# Mutating a nanobody against a putative quinol monooxygenase

The target is a putative quinol monooxygenase from Rhodococcus.

Target sequence: MTVTTLARYEVDAESLQGVLDALLVAARLTRAEAGNLYFHAYVTDNDSIVLLEGWESQASLDEHRRTDHFQDVILGEIAPRLVSRAVETLHPAFEGEFS

Starting nanobody, numbered sequentially along the chain: QVQLVESGGGLVQPGGSLRLSCAASGFTLDDRGMYWVRQAPGKGPEWLSHMSTGGKFIKYTDSVKGRFTISRDNAKNTLYLQMNSLKPDDTAVYYCVALGTDLNWKFYWGQGTQVTVSS

The two are predicted to dock like this:
Amino acid sequence: MTVTTLARYEVDAESLQGVLDALLVAARLTRAEAGNLYFHAYVTDNDSIVLLEGWESQASLDEHRRTDHFQDVILGEIAPRLVSRAVETLHPAFEGEFS
Amino acid sequence: QVQLVESGGGLVQPGGSLRLSCAASGFTLDDRGMYWVRQAPGKGPEWLSHMSTGGKFIKYTDSVKGRFTISRDNAKNTLYLQMNSLKPDDTAVYYCVALGTDLNWKFYWGQGTQVTVSS
Repeated sequence: MTVTTLARYEVDAESLQGVLDALLVAARLTRAEAGNLYFHAYVTDNDSIVLLEGWESQASLDEHRRTDHFQDVILGEIAPRLVSRAVETLHPAFEGEFS
Repeated sequence: QVQLVESGGGLVQPGGSLRLSCAASGFTLDDRGMYWVRQAPGKGPEWLSHMSTGGKFIKYTDSVKGRFTISRDNAKNTLYLQMNSLKPDDTAVYYCVALGTDLNWKFYWGQGTQVTVSS
């Protein structure tokens, strides 16, 4: 079963570029993971960061959270710089007829 | 129940050394990302160091790189911060912090230990 997540990072203005620089490194490595379907990063008009991630399975997402780049970059560099982080699991609004 | 208890703080002269300890209970320290954070009076928290799950990756903020060393003893379930070449600017309450396992990364904080660097 595929897993889709939406994450929002809130950052202070002075931290935004540093978080984006680290996120680019993490995103490149994440997109290379076998179980990653996509990893999209956006900046909103209010300088929040939004991540939309697709994973082949819960197991693939669990493996992602054990990777070197997740532990080193996401948890080591990005997480301490965030004002807050919120994450949601998303489900397709339409099944069967939407492809 | 996650508990973290820091010790080893105190008064030290500039240039001196201290080793902080953080005794962990309610979880296996090796299974969590661990951090050292300090907070000086009237300032926001400063995240000093990170040790990843399993200890494979270690990072330091620039202000302490080369002077502070994070380490652990898995047999004692204890995290350490060796602080060398201490400066007055290092005066703060030092906290041991564990990453939670929830989706939003709740951080679990110890009570802190005071470090004062003064002549």

All structures and outcomes here are computed predictions, plausible but never checked by measurement.

## CDR2 and CDR3

Does mutating the binder's serine 52 to tyrosine and leucine 103 to tyrosine make it stick better? No, predicted binding gets worse. Originally, Ser52 grazes target Gln71 and the backbone of Leu103 hydrogen-bonds to target Arg85. The variant has no reliable placement, perhaps because the rings are hard to accommodate. The starting design remains the template, the best design so far.

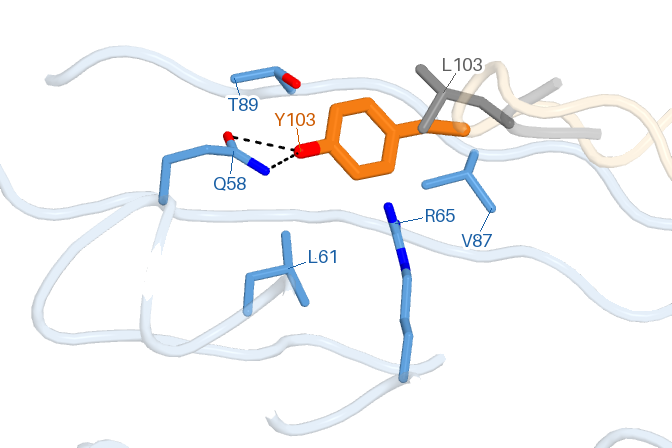
Leucine 103 to tyrosine, with the old side chain gray, the new one orange, and target residues including Arg65, Val87 and Thr89 blue. The close-ups each come from a single predicted structure, whose polar contacts are dashed; the text goes by what most predictions agree on, which may be fewer bonds.

Is changing lysine 56 to asparagine and phenylalanine 57 to serine a gain, a loss or neutral? A predicted loss. The template's Lys56 forms a salt bridge with target Asp68, while its Phe57 rests against target Asp68 and Asp72. Giving up both a charge and a broad ring may explain why the variant cannot be placed confidently.

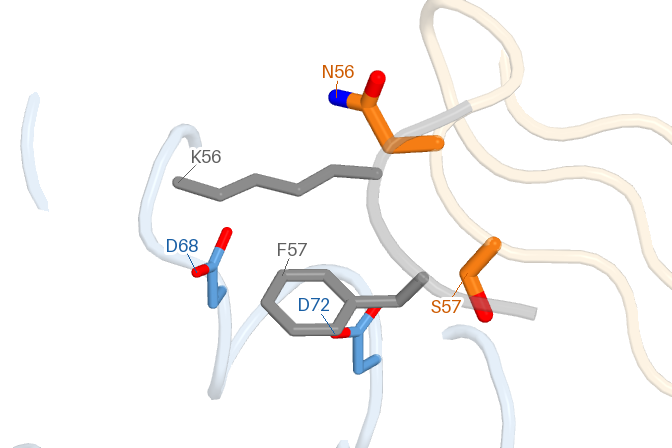
Lysine 56 to asparagine and phenylalanine 57 to serine, beside target Asp68 and Asp72.

Do threonine 53 to serine, phenylalanine 57 to isoleucine and asparagine 104 to threonine give a stronger binder than the template? No, it is predicted to be weaker. Besides removing the ring, this alters binder residues that hydrogen-bond to target Gln71 and Val87. The new contacts are uncertain, and no single mutation can be blamed.

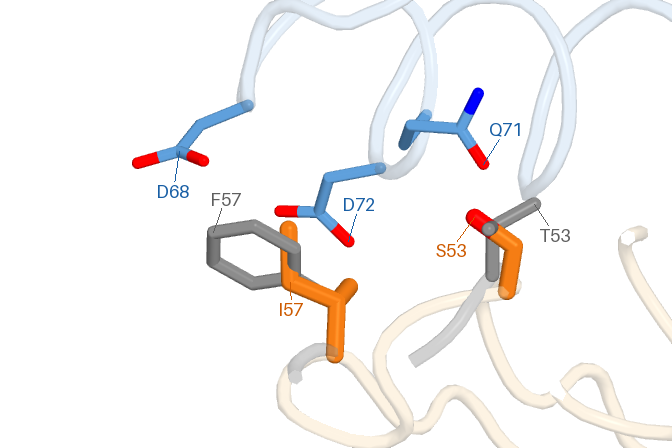
Threonine 53 to serine and phenylalanine 57 to isoleucine, overlaid on the template's pose near target Asp68, Gln71 and Asp72.

Do threonine 53 to alanine and phenylalanine 107 to tryptophan help the binder stick? Yes, predicted binding improves. Binder position 53 loses its backbone hydrogen bond to target Gln71, keeping only a glancing contact. Meanwhile, Trp107 settles against target Ala79, which Phe107 hardly reached. The larger ring plausibly outweighs the lost bond, though neither mutation is tested alone. Both enter the template.

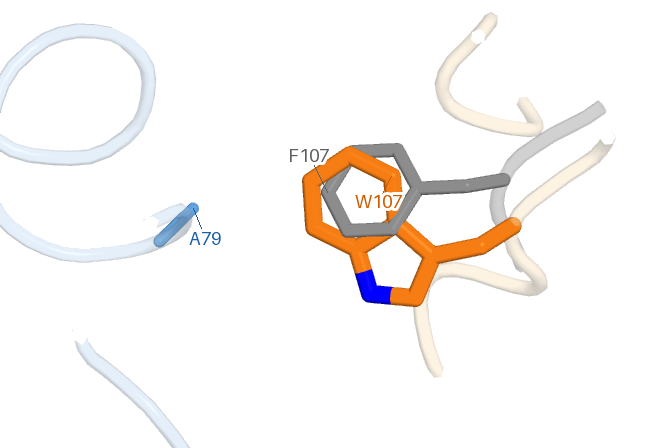
Phenylalanine 107 to tryptophan, beside target Ala79.

Do phenylalanine 57 to leucine, leucine 103 to alanine and asparagine 104 to phenylalanine amount to a gain, a loss or neither? A large predicted loss. The template's Phe57 covers target Asp68, Gln71 and Asp72, while its Leu103 and Asn104 hold a target strand at Arg85 and Val87. Disturbing both patches may be why no convincing pose emerges.

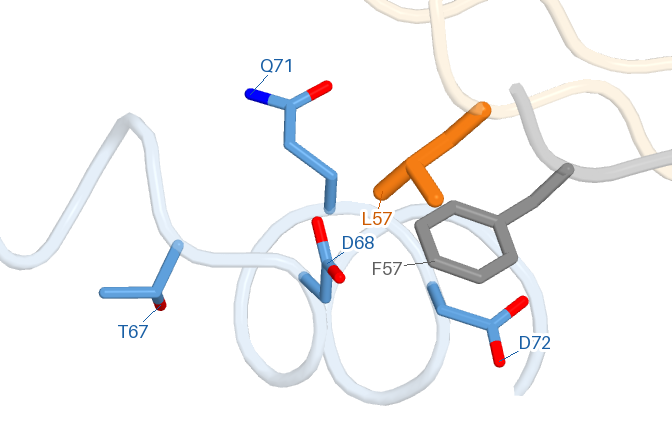
Phenylalanine 57 to leucine, near target Asp68, Gln71 and Asp72.

Is the binder stronger with alanine 53 to isoleucine and aspartate 102 to glycine? No, it is modelled as far weaker. Ala53 only brushes target Gln71 and Asp102 has no stable partner, so the old contacts do not explain the drop, and the new ones are unresolved.

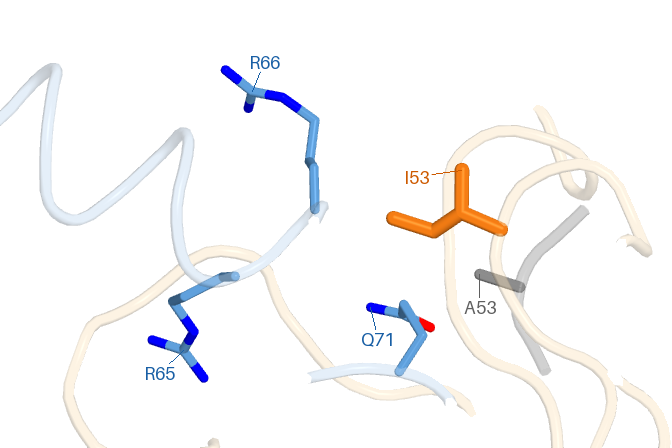
Alanine 53 to isoleucine, near target Arg65, Arg66 and Gln71.

## Around the target's Gln71 and Leu75

Does the nanobody hold on better with tyrosine 35 to asparagine, phenylalanine 57 to leucine and leucine 99 to isoleucine? No, predicted binding falls sharply, with no dependable pose. Binder Tyr35 hydrogen-bonds to the backbone of target Leu75 and leans on target Pro80, a reach asparagine probably lacks. The other mutations remove the Phe57 ring and reshape a side chain touching target Leu75.

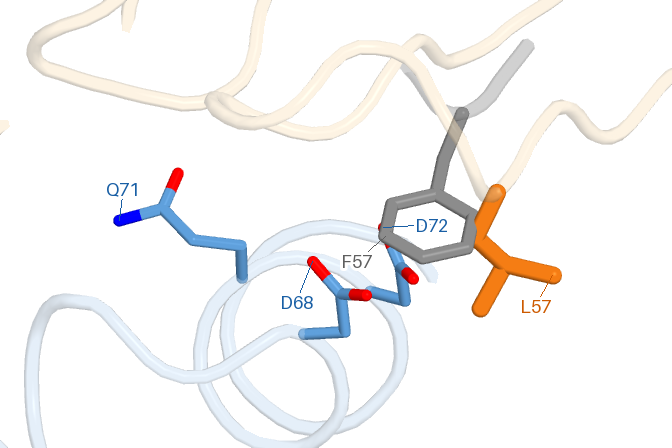
Phenylalanine 57 to leucine, beside target Asp68, Gln71 and Asp72.

Where do tyrosine 35 to lysine, lysine 59 to glutamate and leucine 103 to glutamine fall: gain, loss or neutral? A heavy predicted loss, with the binding geometry uncertain. The template's Lys59 forms salt bridges with target Asp72 and Glu77, which would likely repel a glutamate. Packing against target Pro80 and Val87 may suffer too.

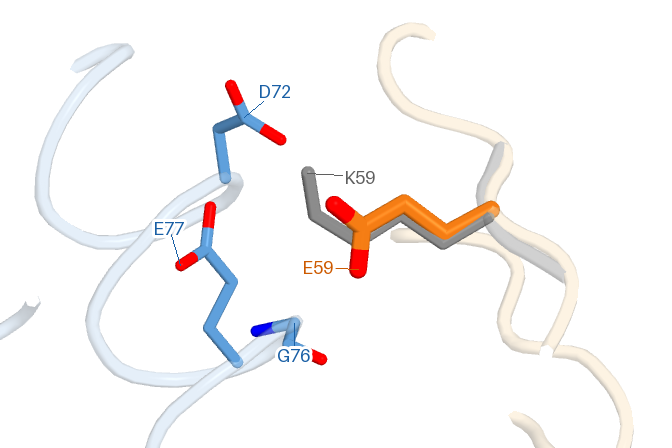
Lysine 59 to glutamate, overlaid on the template's pose by target Asp72, Gly76 and Glu77.

Does a variant with histidine 50 to lysine and leucine 99 to glutamate outdo the template? No, its computed binding is much weaker. Both original residues lie against target Leu75, and His50 also meets target Gly76. The variant finds no clear pose, possibly because burying charges beside a leucine is costly.

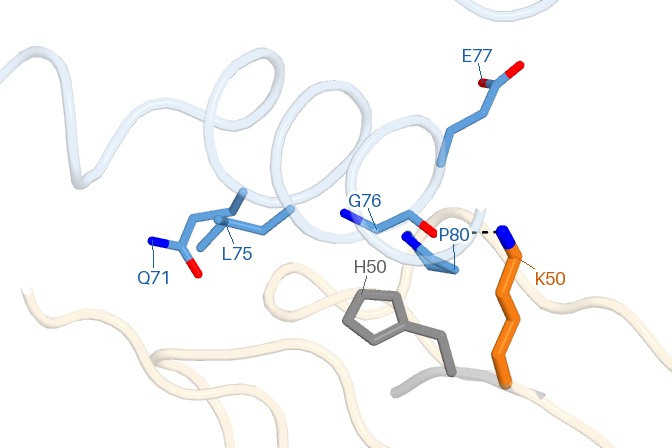
Histidine 50 to lysine, near target Leu75, Gly76 and Glu77.

Do tyrosine 35 to leucine, histidine 50 to isoleucine and leucine 103 to glycine tighten the grip? No, predicted binding is much worse, and the placement is doubtful. Leucine cannot reproduce the tyrosine's hydrogen bond, isoleucine replaces a flat ring beside target Leu75, and glycine offers target Val87 no side chain. Any of these could contribute.

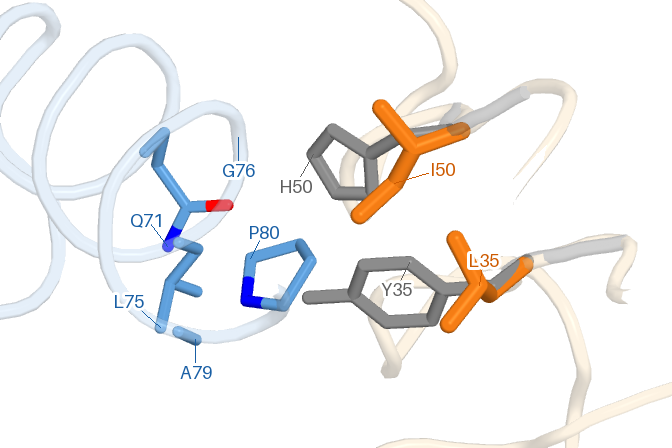
Tyrosine 35 to leucine and histidine 50 to isoleucine, overlaid on the template's pose near target Leu75, Gly76 and Pro80.

Is serine 52 to lysine with alanine 53 to proline a gain, a loss or neutral? A large predicted loss. The original residues only skim target Gln71. A long lysine might crowd the site, or proline might distort the loop, but there is no trustworthy pose to check.

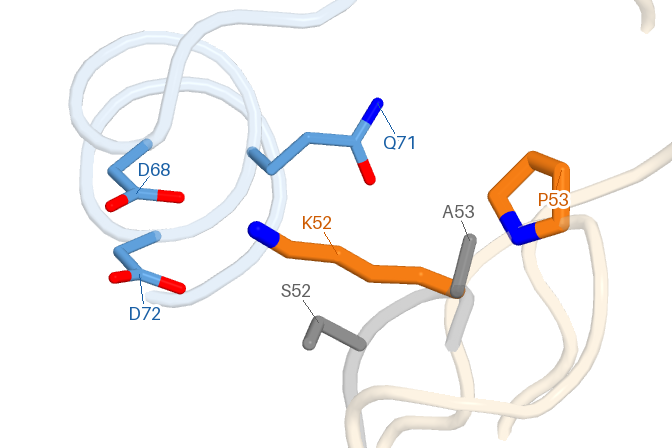
Serine 52 to lysine and alanine 53 to proline, near target Asp68, Gln71 and Asp72.

Do serine 52 to glutamine and alanine 53 to threonine make a stronger binder? No, it is expected to be far weaker. Light contacts with target Gln71 give way to an undetermined pose. The starting design accommodates Thr53, so suspicion leans toward the glutamine or the combination.

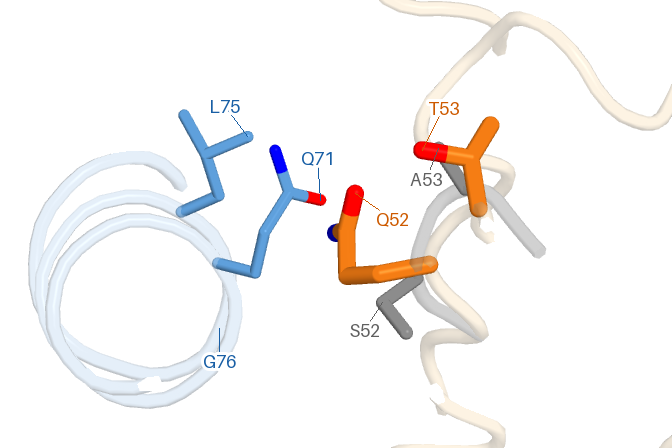
Serine 52 to glutamine and alanine 53 to threonine, overlaid on the template's pose near target Gln71, Leu75 and Gly76.

## Around the target's Arg65 and Asp68

Does the binder stick better with aspartate 30 to asparagine, arginine 32 to tryptophan and aspartate 102 to glycine? Yes, modelled binding improves. Binder positions 30 and 32 make no lasting target contact before or after. Where Asp102 had no partner, the Gly102 backbone hydrogen-bonds to target Arg65, perhaps helped by glycine's flexibility. Credit cannot be divided, but the result suggests that Ile53 was the trouble in the earlier Gly102 variant. All three mutations join the template.

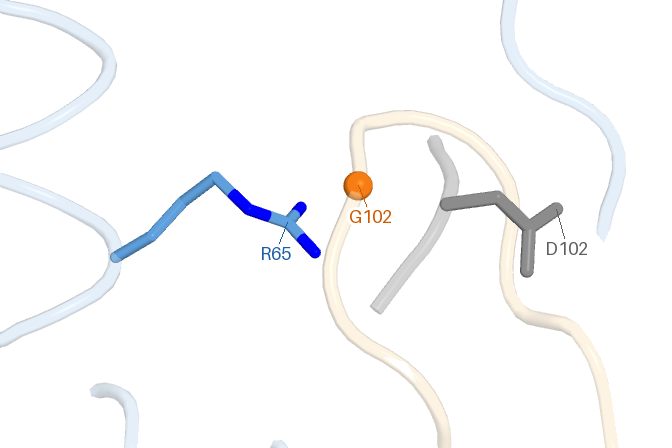
Aspartate 102 to glycine, beside target Arg65.

Do glycine 100 to glutamate and threonine 101 to valine count as a gain, a loss or neutral? A large predicted gain. Thr101 had no consistent contact, whereas Val101 nestles against target Arg65, Phe70 and Leu75. Swapping a hydroxyl for a methyl plausibly suits this largely nonpolar patch, although the binder's Gly102 loses its hydrogen bond. Glu100, like the glycine before it, has no steady partner but could influence the loop. Both mutations carry forward.

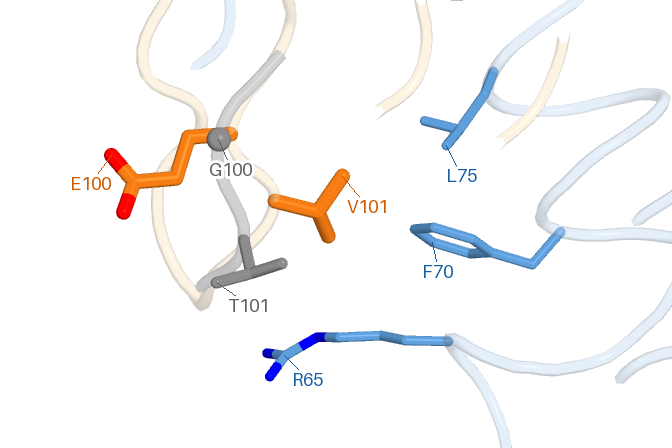
Glycine 100 to glutamate and threonine 101 to valine, with target Arg65, Phe70 and Leu75.

Is a variant with phenylalanine 57 to leucine and glycine 102 to tyrosine stronger than this template? No, it is predicted to be far weaker, and its pose is unsettled. Leucine may cover target Asp68, Gln71 and Asp72 less well than the ring, while tyrosine may strain the loop where glycine just grazed target Arg65.

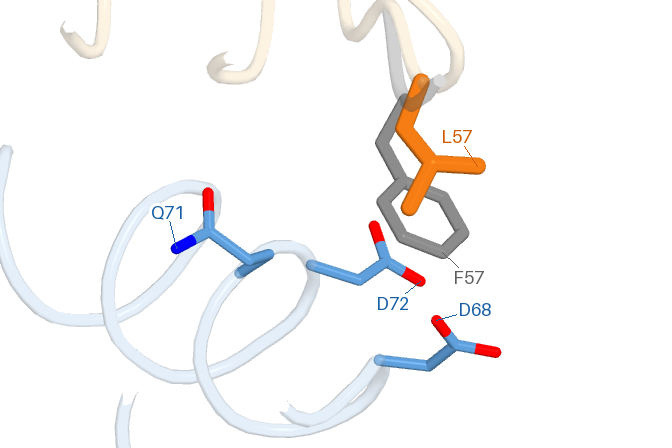
Phenylalanine 57 to leucine, overlaid on the template's pose beside target Asp68, Gln71 and Asp72.

Do histidine 50 to tyrosine, alanine 53 to threonine and phenylalanine 57 to arginine improve the hold? No, predicted binding is much worse. Tyr50 preserves the packing against target Leu75 and Gly76, and both it and Thr53 add hydrogen bonds to target Gln71. Arg57 forms a salt bridge with target Asp68, but binder Lys56 loses its own, and the old ring's contact with target Gln71 disappears. The new polar contacts may not repay the cost of shedding water.

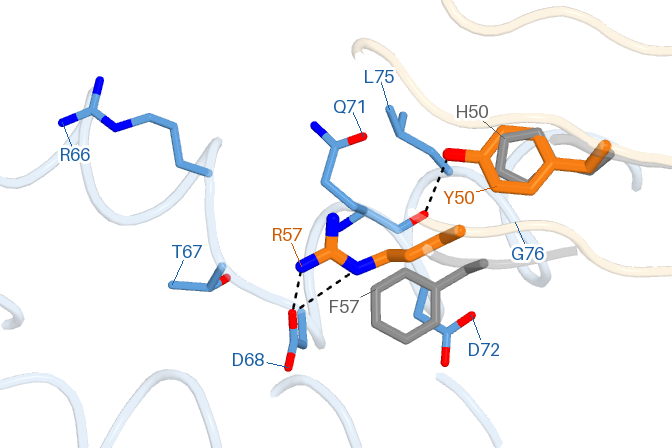
Histidine 50 to tyrosine and phenylalanine 57 to arginine, near target Asp68, Gln71, Asp72 and Leu75.

## The whole interface

The best design carries Asn30, Trp32, Ala53, Glu100, Val101, Gly102 and Trp107. It has a confidently modelled interface and is predicted to bind far better than the starting nanobody.

Final sequence: QVQLVESGGGLVQPGGSLRLSCAASGFTLNDWGMYWVRQAPGKGPEWLSHMSAGGKFIKYTDSVKGRFTISRDNAKNTLYLQMNSLKPDDTAVYYCVALEVGLNWKWYWGQGTQVTVSS

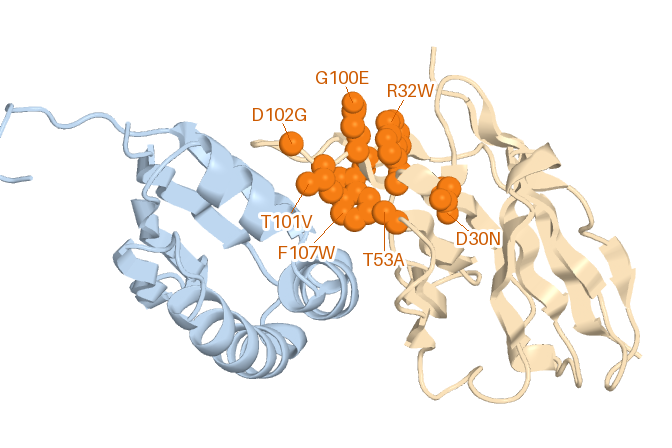
The final complex, with the target pale blue, the binder pale orange and side chains that differ from the start as orange spheres.

The predictions favor nonpolar and aromatic packing around target Leu75, supplied by the binder's His50, Leu99, Val101 and Trp105. Binder Trp107 and Trp47 extend this surface to target Ala79 and Pro80, while binder Tyr35 contributes both a ring and a hydrogen bond.

For the target's acidic Asp68, Asp72 and Glu77, they favor lysines at binder positions 56 and 59, with phenylalanine at 57. Along the target strand at Arg85 and Val87, they favor keeping the binder's Leu103 and Asn104 for packing and hydrogen bonds.

They disfavor bulk at binder positions 52 and 53, new charges beside target Leu75, an acid at binder position 59, and replacing the binder's Tyr35 or Phe57. Since every variant combines mutations, these preferences remain inferences about individual positions.